Nanobody substitutions against a bacterial DUF861 domain-containing protein

The target is a DUF861 domain-containing protein from bacteria, and the sequence shown may be one domain of it: MRATRDELPILFGAEPATVRGADWEGLRAMIVSLPAGTDLAPVLKGLPNDLCPCPHWGYVLKGRIRVTYAEGEEILRAGDLFYLPPGHTPLVEEDVEFVEFSRPAEHQAVLDVVERNVAAAGAA
The binder is a nanobody, numbered sequentially along the chain as shown, and its starting sequence is the first reference: QVQLQESGGGLVQAGGSLRLSCATSTHTLELLTVAWFRQAPGKEREFVAVLFGLVGRTDYANSVKNRFTISRDNAKNTVYLQMNSLKPEDTAVYYCAAVVLGYKGYPESDYDNWGQGTQVTVSS

The two are predicted to dock like this:
Amino acid sequence: MRATRDELPILFGAEPATVRGADWEGLRAMIVSLPAGTDLAPVLKGLPNDLCPCPHWGYVLKGRIRVTYAEGEEILRAGDLFYLPPGHTPLVEEDVEFVEFSRPAEHQAVLDVVERNVAAAGAA
Amino acid sequence: QVQLQESGGGLVQAGGSLRLSCATSTHTLELLTVAWFRQAPGKEREFVAVLFGLVGRTDYANSVKNRFTISRDNAKNTVYLQMNSLKPEDTAVYYCAAVVLGYKGYPESDYDNWGQGTQVTVSS
């Protein structure tokens, strides 16, 4: 099975900032698009240490993203194959597009917290 | 619902400066897209400036570029509009408006929450 970016359902967000994906054979396969300046730290509040605990495997198609860990950071650029262990938060430095794979249950647990943070911001 | 309250309006001479404030009831301002609109007597309300929440990016109407600056103080949950080099054409009621996460936000229909407005009058 296969899908283009535009054929994948949006799991979170809206253009130009989308997480699109499907659950295929026990993996969540995603194409993620985020504009420069996107800082996801505020939507991760309430996760362990306010960091994303979901491991990610992926490949950067374009752009640049700074990933912060509890101790240190790294830069992902177009052409990088990557693994993000638990305990990370991304900051988008250049408009980025990347492919990402995660375990569905672990990824959904993060999205549930993200959705609660979004709902709380608007409920004040 | 997020509540918004504008302040800082008043009478100022052409070439002068004012800073408007938009106090928000949210505890997570970084998740809000906040914009300023203005309405002059006898005219439709028009877009002035926007600060997109997660991306931190700003944009401006052409008539105010390089004269107005939108900014935020996340600790005070307040958005500002610094207005420099004011012209009589800037005379209007200025409104702040907000939506959670909004990556689009130029038309007023994209905003869910509005303040009551503050009058700015620029005399020649």
The structures and the binding outcomes described here are all computed, not measured, and would need experiments to confirm them.

The first design is Glu30Asp, in CDR1. The variant binds the target worse than the starting nanobody, probably, so the reference is unchanged. In the reference, the binder's Glu30 lies against the target's Pro42. With aspartate the model does not settle on a reliable arrangement, so there are no new contacts to read. The charge is the same and the side chain is one carbon shorter, which may cost some of the contact with Pro42, but the model leaves the cause open.

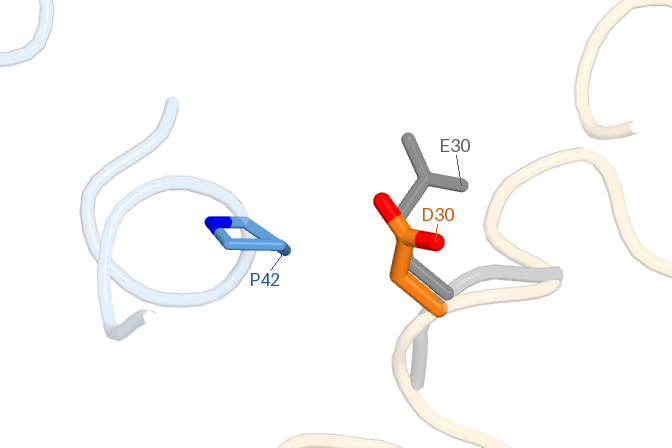
Glu30Asp in close-up, with the old side chain in gray, the new one in orange and the target's Pro42 in blue. In every panel, a dashed line is a polar contact in that particular model; only those that persist from model to model count as bonds in the text.

The next design is Thr28Arg, also in CDR1. This binder is predicted to bind more strongly than the reference and becomes the new one. Thr28 makes only a marginal contact with the target's Ala121. The arginine side chain hydrogen-bonds to the backbone of Pro42 and to Asn117, and it also lies against Ala121. Nearby, the binder's Gln1 gains a backbone hydrogen bond with Gly122, and Leu32 now touches Ala121. Arginine does sit close to the target's Lys45, a like charge that should be mildly unfavorable. Its length and its capacity for several hydrogen bonds probably outweigh that.

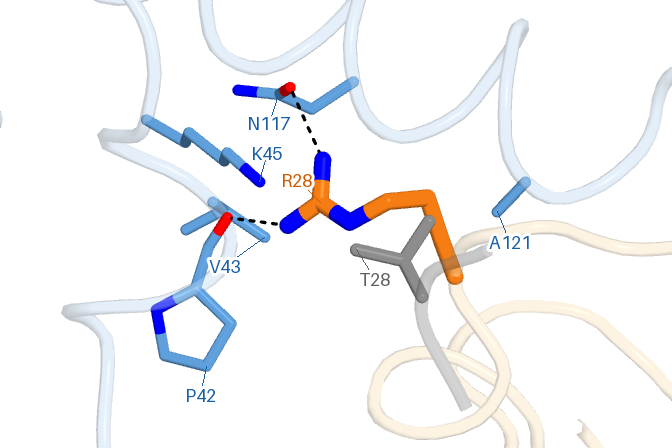
Thr28Arg in close-up, with the target's Pro42, Val43, Lys45, Asn117 and Ala121.

Thr26Val+Tyr103Thr changes CDR1 and CDR3 together. The binder with this pair should bind the target far less avidly than the reference, which stays in place. Before the change, the side chain of Thr26 hydrogen-bonds to the backbone of the target's Ala121, and Tyr103 lies against Pro16, Ala17 and Pro35. The model finds no dependable placement for the double variant. Valine cannot make the hydrogen bond, and threonine is much smaller than tyrosine and has no ring, so either change could contribute. The design does not separate them.

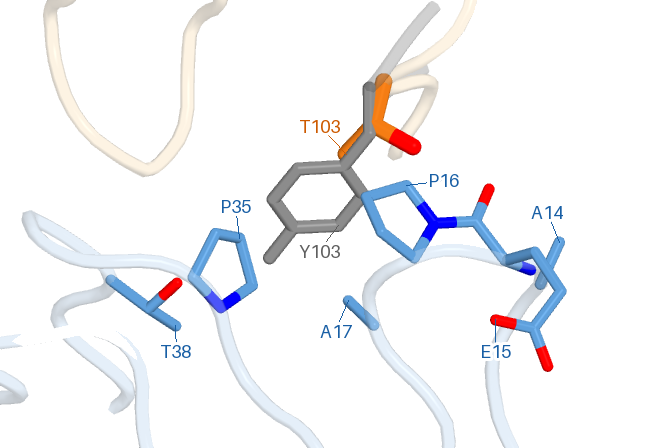
Tyr103Thr in close-up, laid onto the earlier design's pose, with the target's Ala14, Glu15, Pro16, Ala17, Pro35 and Thr38.

Arg28Asp returns to the arginine gained earlier and reverses its charge. The predicted consequence is severely weakened binding, and the reference keeps its arginine. That side chain holds the backbone of Pro42 and the side chain of Asn117, and none of this can be traced in the variant, whose pose is unreliable. A negative charge might have been expected to suit the nearby Lys45. The shorter aspartate probably cannot replace what arginine does here, and any attraction to the lysine does not appear to make up for it.

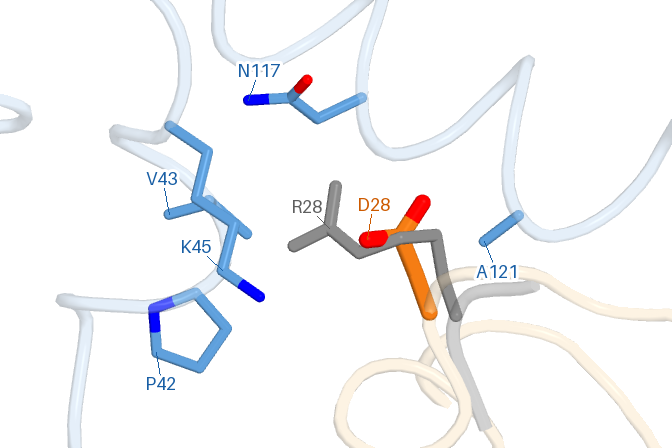
Arg28Asp in close-up, with the target's Pro42, Val43, Lys45, Asn117 and Ala121.

Arg28Val+Lys104Phe puts a small hydrophobic residue at position 28 and an aromatic one in CDR3. Scored against the reference, this variant earns a clearly detrimental verdict, with a large predicted loss, and is not carried forward. Lys104 has no steady contact with the target beforehand, whereas Arg28 has several. Valine has no polar group in its side chain to replace the arginine's hydrogen bonds, which is a likely part of the problem. The phenylalanine may matter too, and the model gives no trustworthy pose from which to judge it.

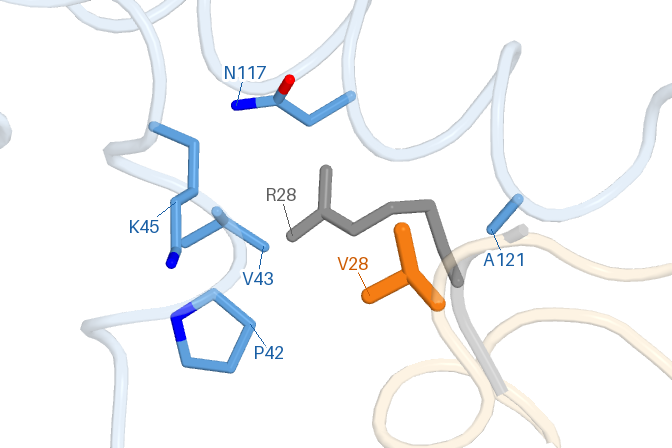
Arg28Val in close-up, with the target's Pro42, Val43, Lys45, Asn117 and Ala121.

Leu101Ala trims a single CDR3 side chain. It is a large loss for binding, by prediction, and the reference stands. Leu101 sits against the target's Phe12 and Val118, both hydrophobic. Alanine is also hydrophobic but much smaller, so it probably leaves that contact largely unfilled. The model no longer places the binder with any certainty.

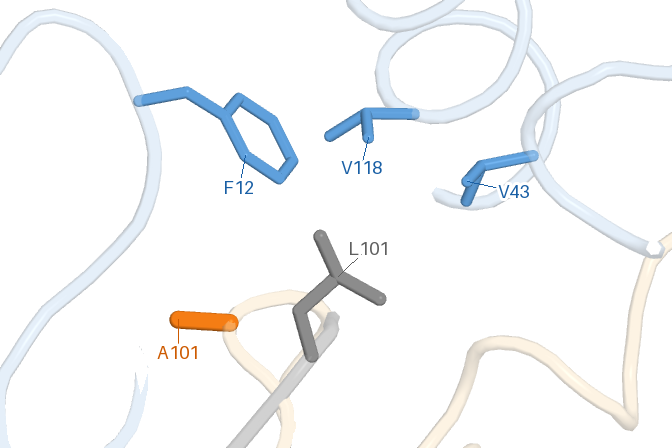
Leu101Ala in close-up, laid onto the earlier design's pose, with the target's Phe12, Val43 and Val118.

Leu31Ile+Leu32Gln+Tyr103Trp changes two neighbors in CDR1 and the CDR3 tyrosine. The variant binds the target far worse, probably, and the reference is kept. Leu31 contacts Pro42, Val43, Asn117 and Ala121 on the target, Leu32 touches Ala121, and Tyr103 covers Pro16, Ala17 and Pro35. No replacement contacts can be read with assurance. Putting polar glutamine in place of a leucine that touches an alanine is an unpromising exchange, but the tryptophan and the isoleucine changed at the same time, so the blame cannot be assigned.

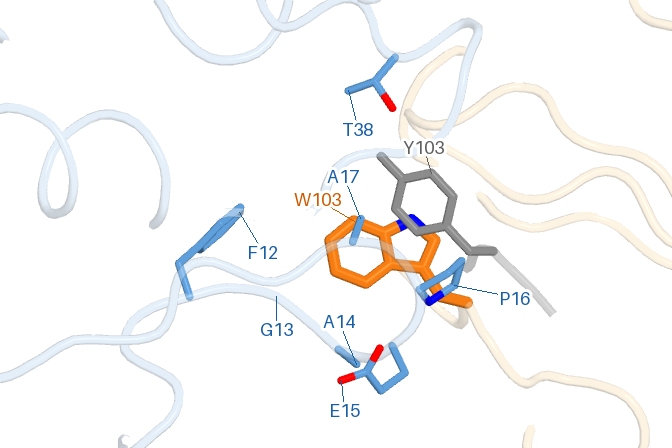
Tyr103Trp in close-up, with the target's Phe12, Gly13, Ala14, Glu15, Pro16, Ala17 and Thr38.

Thr26Ser+Leu32Gln+Leu54Tyr spans CDR1 and CDR2. This binder is predicted to bind much more weakly than the reference, which remains as it was. Thr26 again supplies the hydrogen bond to the backbone of Ala121, Leu32 touches that same alanine, and Leu54 lies against Pro42. Serine keeps the hydroxyl group, so the larger disturbances may be the polar glutamine or the bulkier tyrosine. That is only a guess, because the variant has no settled pose and the three changes were never separated.

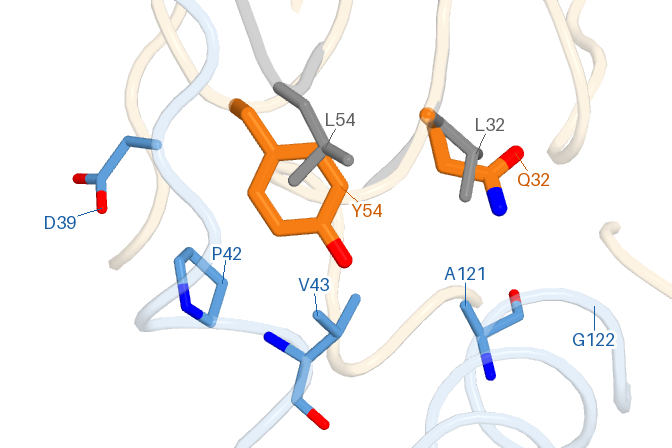
Leu54Tyr and Leu32Gln in close-up, laid onto the earlier design's pose, with the target's Asp39, Pro42, Val43, Ala121 and Gly122.

Glu30Asp comes up again, this time in a reference that carries Arg28. The binder with this substitution should bind the target more avidly than the reference, and it replaces it. Glu30 touches Pro42, while Asp30 forms a salt bridge with the target's Lys45. Elsewhere, Leu54 reaches Val43 and Tyr103 reaches Thr38. The opposite charges of Asp30 and Lys45 are a plausible source of the gain. The same substitution did poorly beside Thr28, so its value seems to depend on its surroundings.

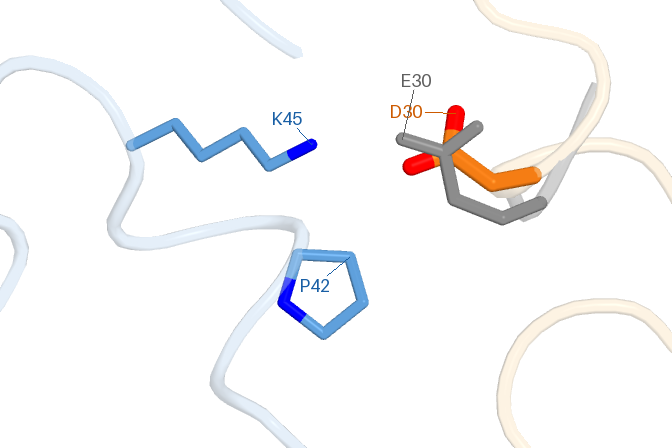
Glu30Asp in close-up, with the target's Pro42 and Lys45.

Tyr103Phe removes only the hydroxyl group from the CDR3 tyrosine. The predicted consequence is preserved binding, about equal to the reference, and the tyrosine stays for now. Phenylalanine keeps the contacts with Pro16, Ala17 and Pro35 and loses the one with Thr38. The aromatic ring therefore probably does most of the work here, and the hydroxyl group adds little.

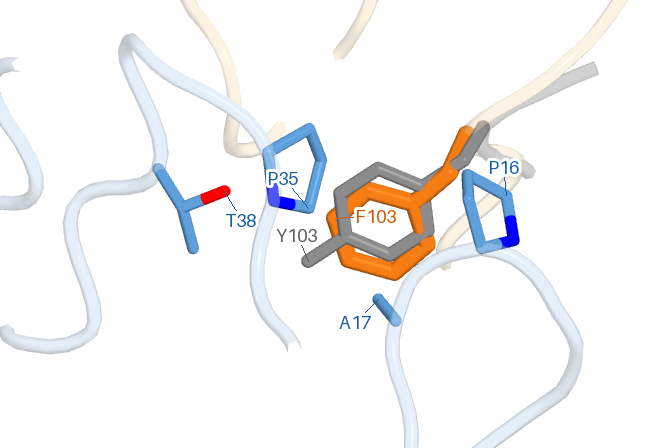
Tyr103Phe in close-up, with the target's Pro16, Ala17, Pro35 and Thr38.

Val55Ile+Gly56Asn+Tyr103Phe joins that same CDR3 change to two in CDR2. Scored against the reference, the trio earns a beneficial verdict, as a prediction, and becomes the new reference. Ile55 stays against the target's Gly37, as Val55 did. Asn56 gains a backbone hydrogen bond with Gly37, where Gly56 had no steady contact. Phe103 keeps Pro16 and Ala17 but no longer touches Pro35 or Thr38. Since Tyr103Phe alone was about neutral, the gain probably involves the CDR2 pair, though the two were not tested apart.

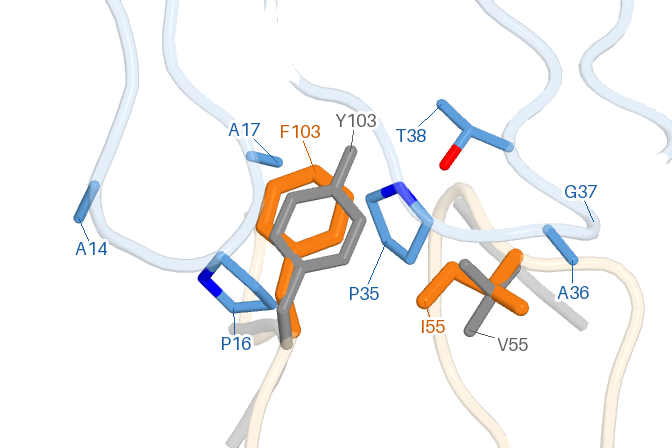
Tyr103Phe and Val55Ile in close-up, with the target's Ala14, Pro16, Ala17, Pro35, Ala36, Gly37 and Thr38.

Gly53Pro+Gly102Arg replaces one glycine in CDR2 and one in CDR3. Together they are a predicted gain for binding, and the pair is carried forward. Neither position has a steady contact with the target, before or after. The changes appear around them: Asp30 now also touches Pro42, the side chain of Asn56 hydrogen-bonds to the backbone of Gly37, and Arg57 lies against Pro35, while Ile55 loses Gly37. Proline is more rigid than glycine and may steady the CDR2 loop, but the contacts do not prove it, nor do they show which substitution matters.

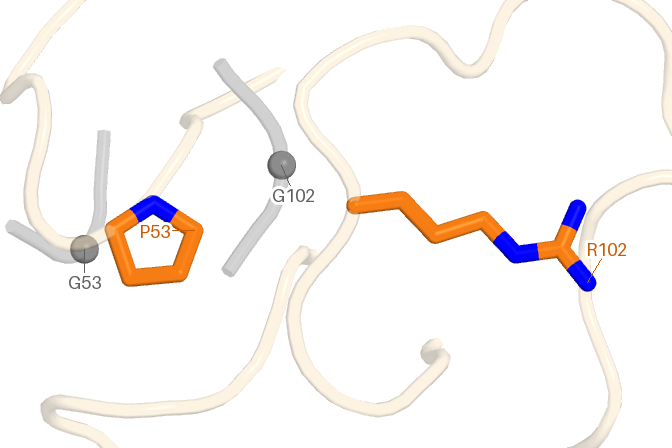
Gly53Pro and Gly102Arg in close-up, with no target residue close enough to be drawn.

Gly105Ala is another glycine replacement in CDR3. The variant binds the target better, probably, and becomes the reference. Position 105 does not touch the target with either residue, and the only recorded gain is Leu31 meeting Val43. Alanine is less flexible than glycine, which might help the loop hold its shape, but the contacts leave the improvement largely unexplained.

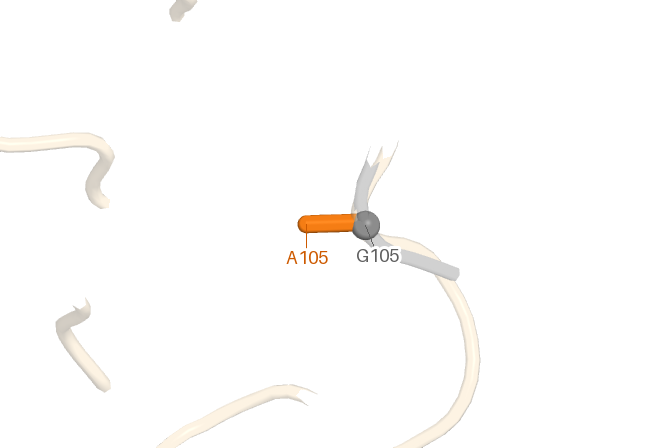
Gly105Ala in close-up, with no target residue close enough to be drawn.

Leu31Gln tests the CDR1 leucine by itself. This binder is predicted to bind far more weakly than the reference, which does not change. Leu31 sits among the target's Pro42, Val43 and Asn117. Glutamine is similar in size but polar, so it probably pays a price for being buried against the proline and valine. The model offers no reliable pose for the variant.

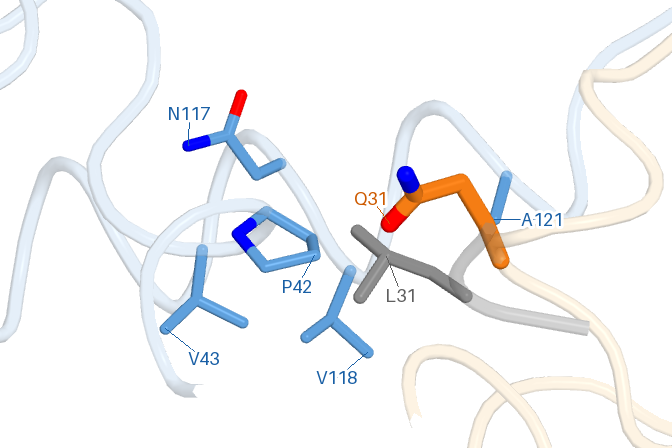
Leu31Gln in close-up, laid onto the earlier design's pose, with the target's Pro42, Val43, Asn117, Val118 and Ala121.

Leu31Ile keeps the same position hydrophobic and changes only the branching. The binder with isoleucine should bind the target less avidly than the reference, a plain loss but a smaller one than with glutamine, and leucine is retained. Isoleucine still meets Pro42 and Asn117 and adds Ala121, but it gives up Val43. Elsewhere Ile55 gains Thr38, while Leu101 loses Val118 and Phe103 loses Ala14. The different shape of isoleucine probably fits this spot less well, even though its hydrophobic character is right.

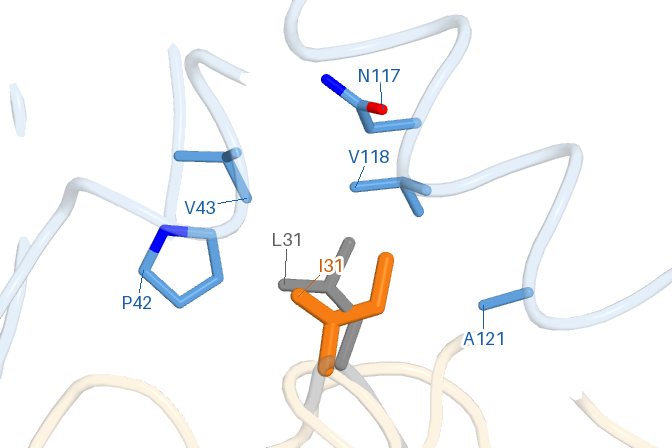
Leu31Ile in close-up, with the target's Pro42, Val43, Asn117, Val118 and Ala121.

The best design overall is the reference that already carried Gly105Ala. It differs from the start by Thr28Arg, Glu30Asp, Gly53Pro, Val55Ile, Gly56Asn, Gly102Arg, Tyr103Phe and Gly105Ala, and it is predicted to bind far better than the starting nanobody: QVQLQESGGGLVQAGGSLRLSCATSTHRLDLLTVAWFRQAPGKEREFVAVLFPLINRTDYANSVKNRFTISRDNAKNTVYLQMNSLKPEDTAVYYCAAVVLRFKAYPESDYDNWGQGTQVTVSS

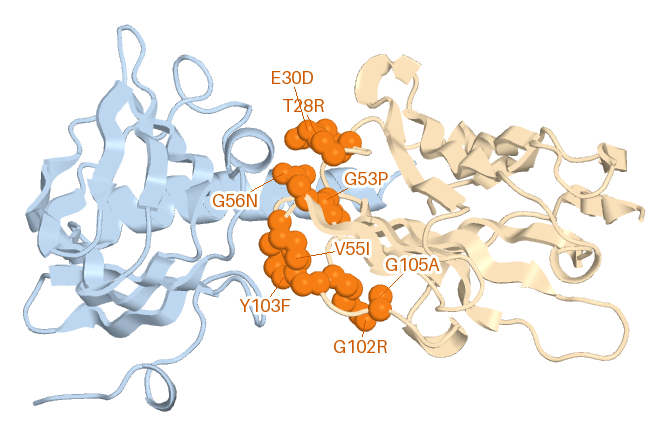
The whole final complex, with the target in pale blue, the binder in pale orange and the side chains that differ from the start shown as orange spheres.

What the predictions favor for this target is a hydrophobic core with well-placed polar contacts around it. At position 31, leucine against Pro42, Val43 and Asn117 does better than isoleucine and much better than glutamine. Position 101 needs a side chain larger than alanine to cover Phe12 and Val118. Position 103 accepts tyrosine or phenylalanine near Pro16 and Ala17; threonine and tryptophan appeared only in failing combinations, so they are doubtful choices, not excluded ones.

Among the polar positions, 28 favors a long arginine that can hydrogen-bond to the Pro42 backbone and to Asn117, and aspartate there is best avoided. Valine is suspect too, though it was tried only alongside another change. Aspartate at 30 suits Lys45 when Arg28 is present, but not in the original setting. Thr26, with its hydrogen bond to the Ala121 backbone, is best left alone, although its replacements were never tested singly. In CDR2, Leu54 lies against Phe12, Pro42 and Val43, Asn56 bonds to the Gly37 backbone, and Arg57 pairs with Asp95; Arg57 was never varied, so its importance is inferred from its contacts alone. Finally, replacing glycines at 53, 102 and 105 accompanied predicted gains without any direct contact, so residues away from the interface deserve attention as well, even when the reason stays unclear.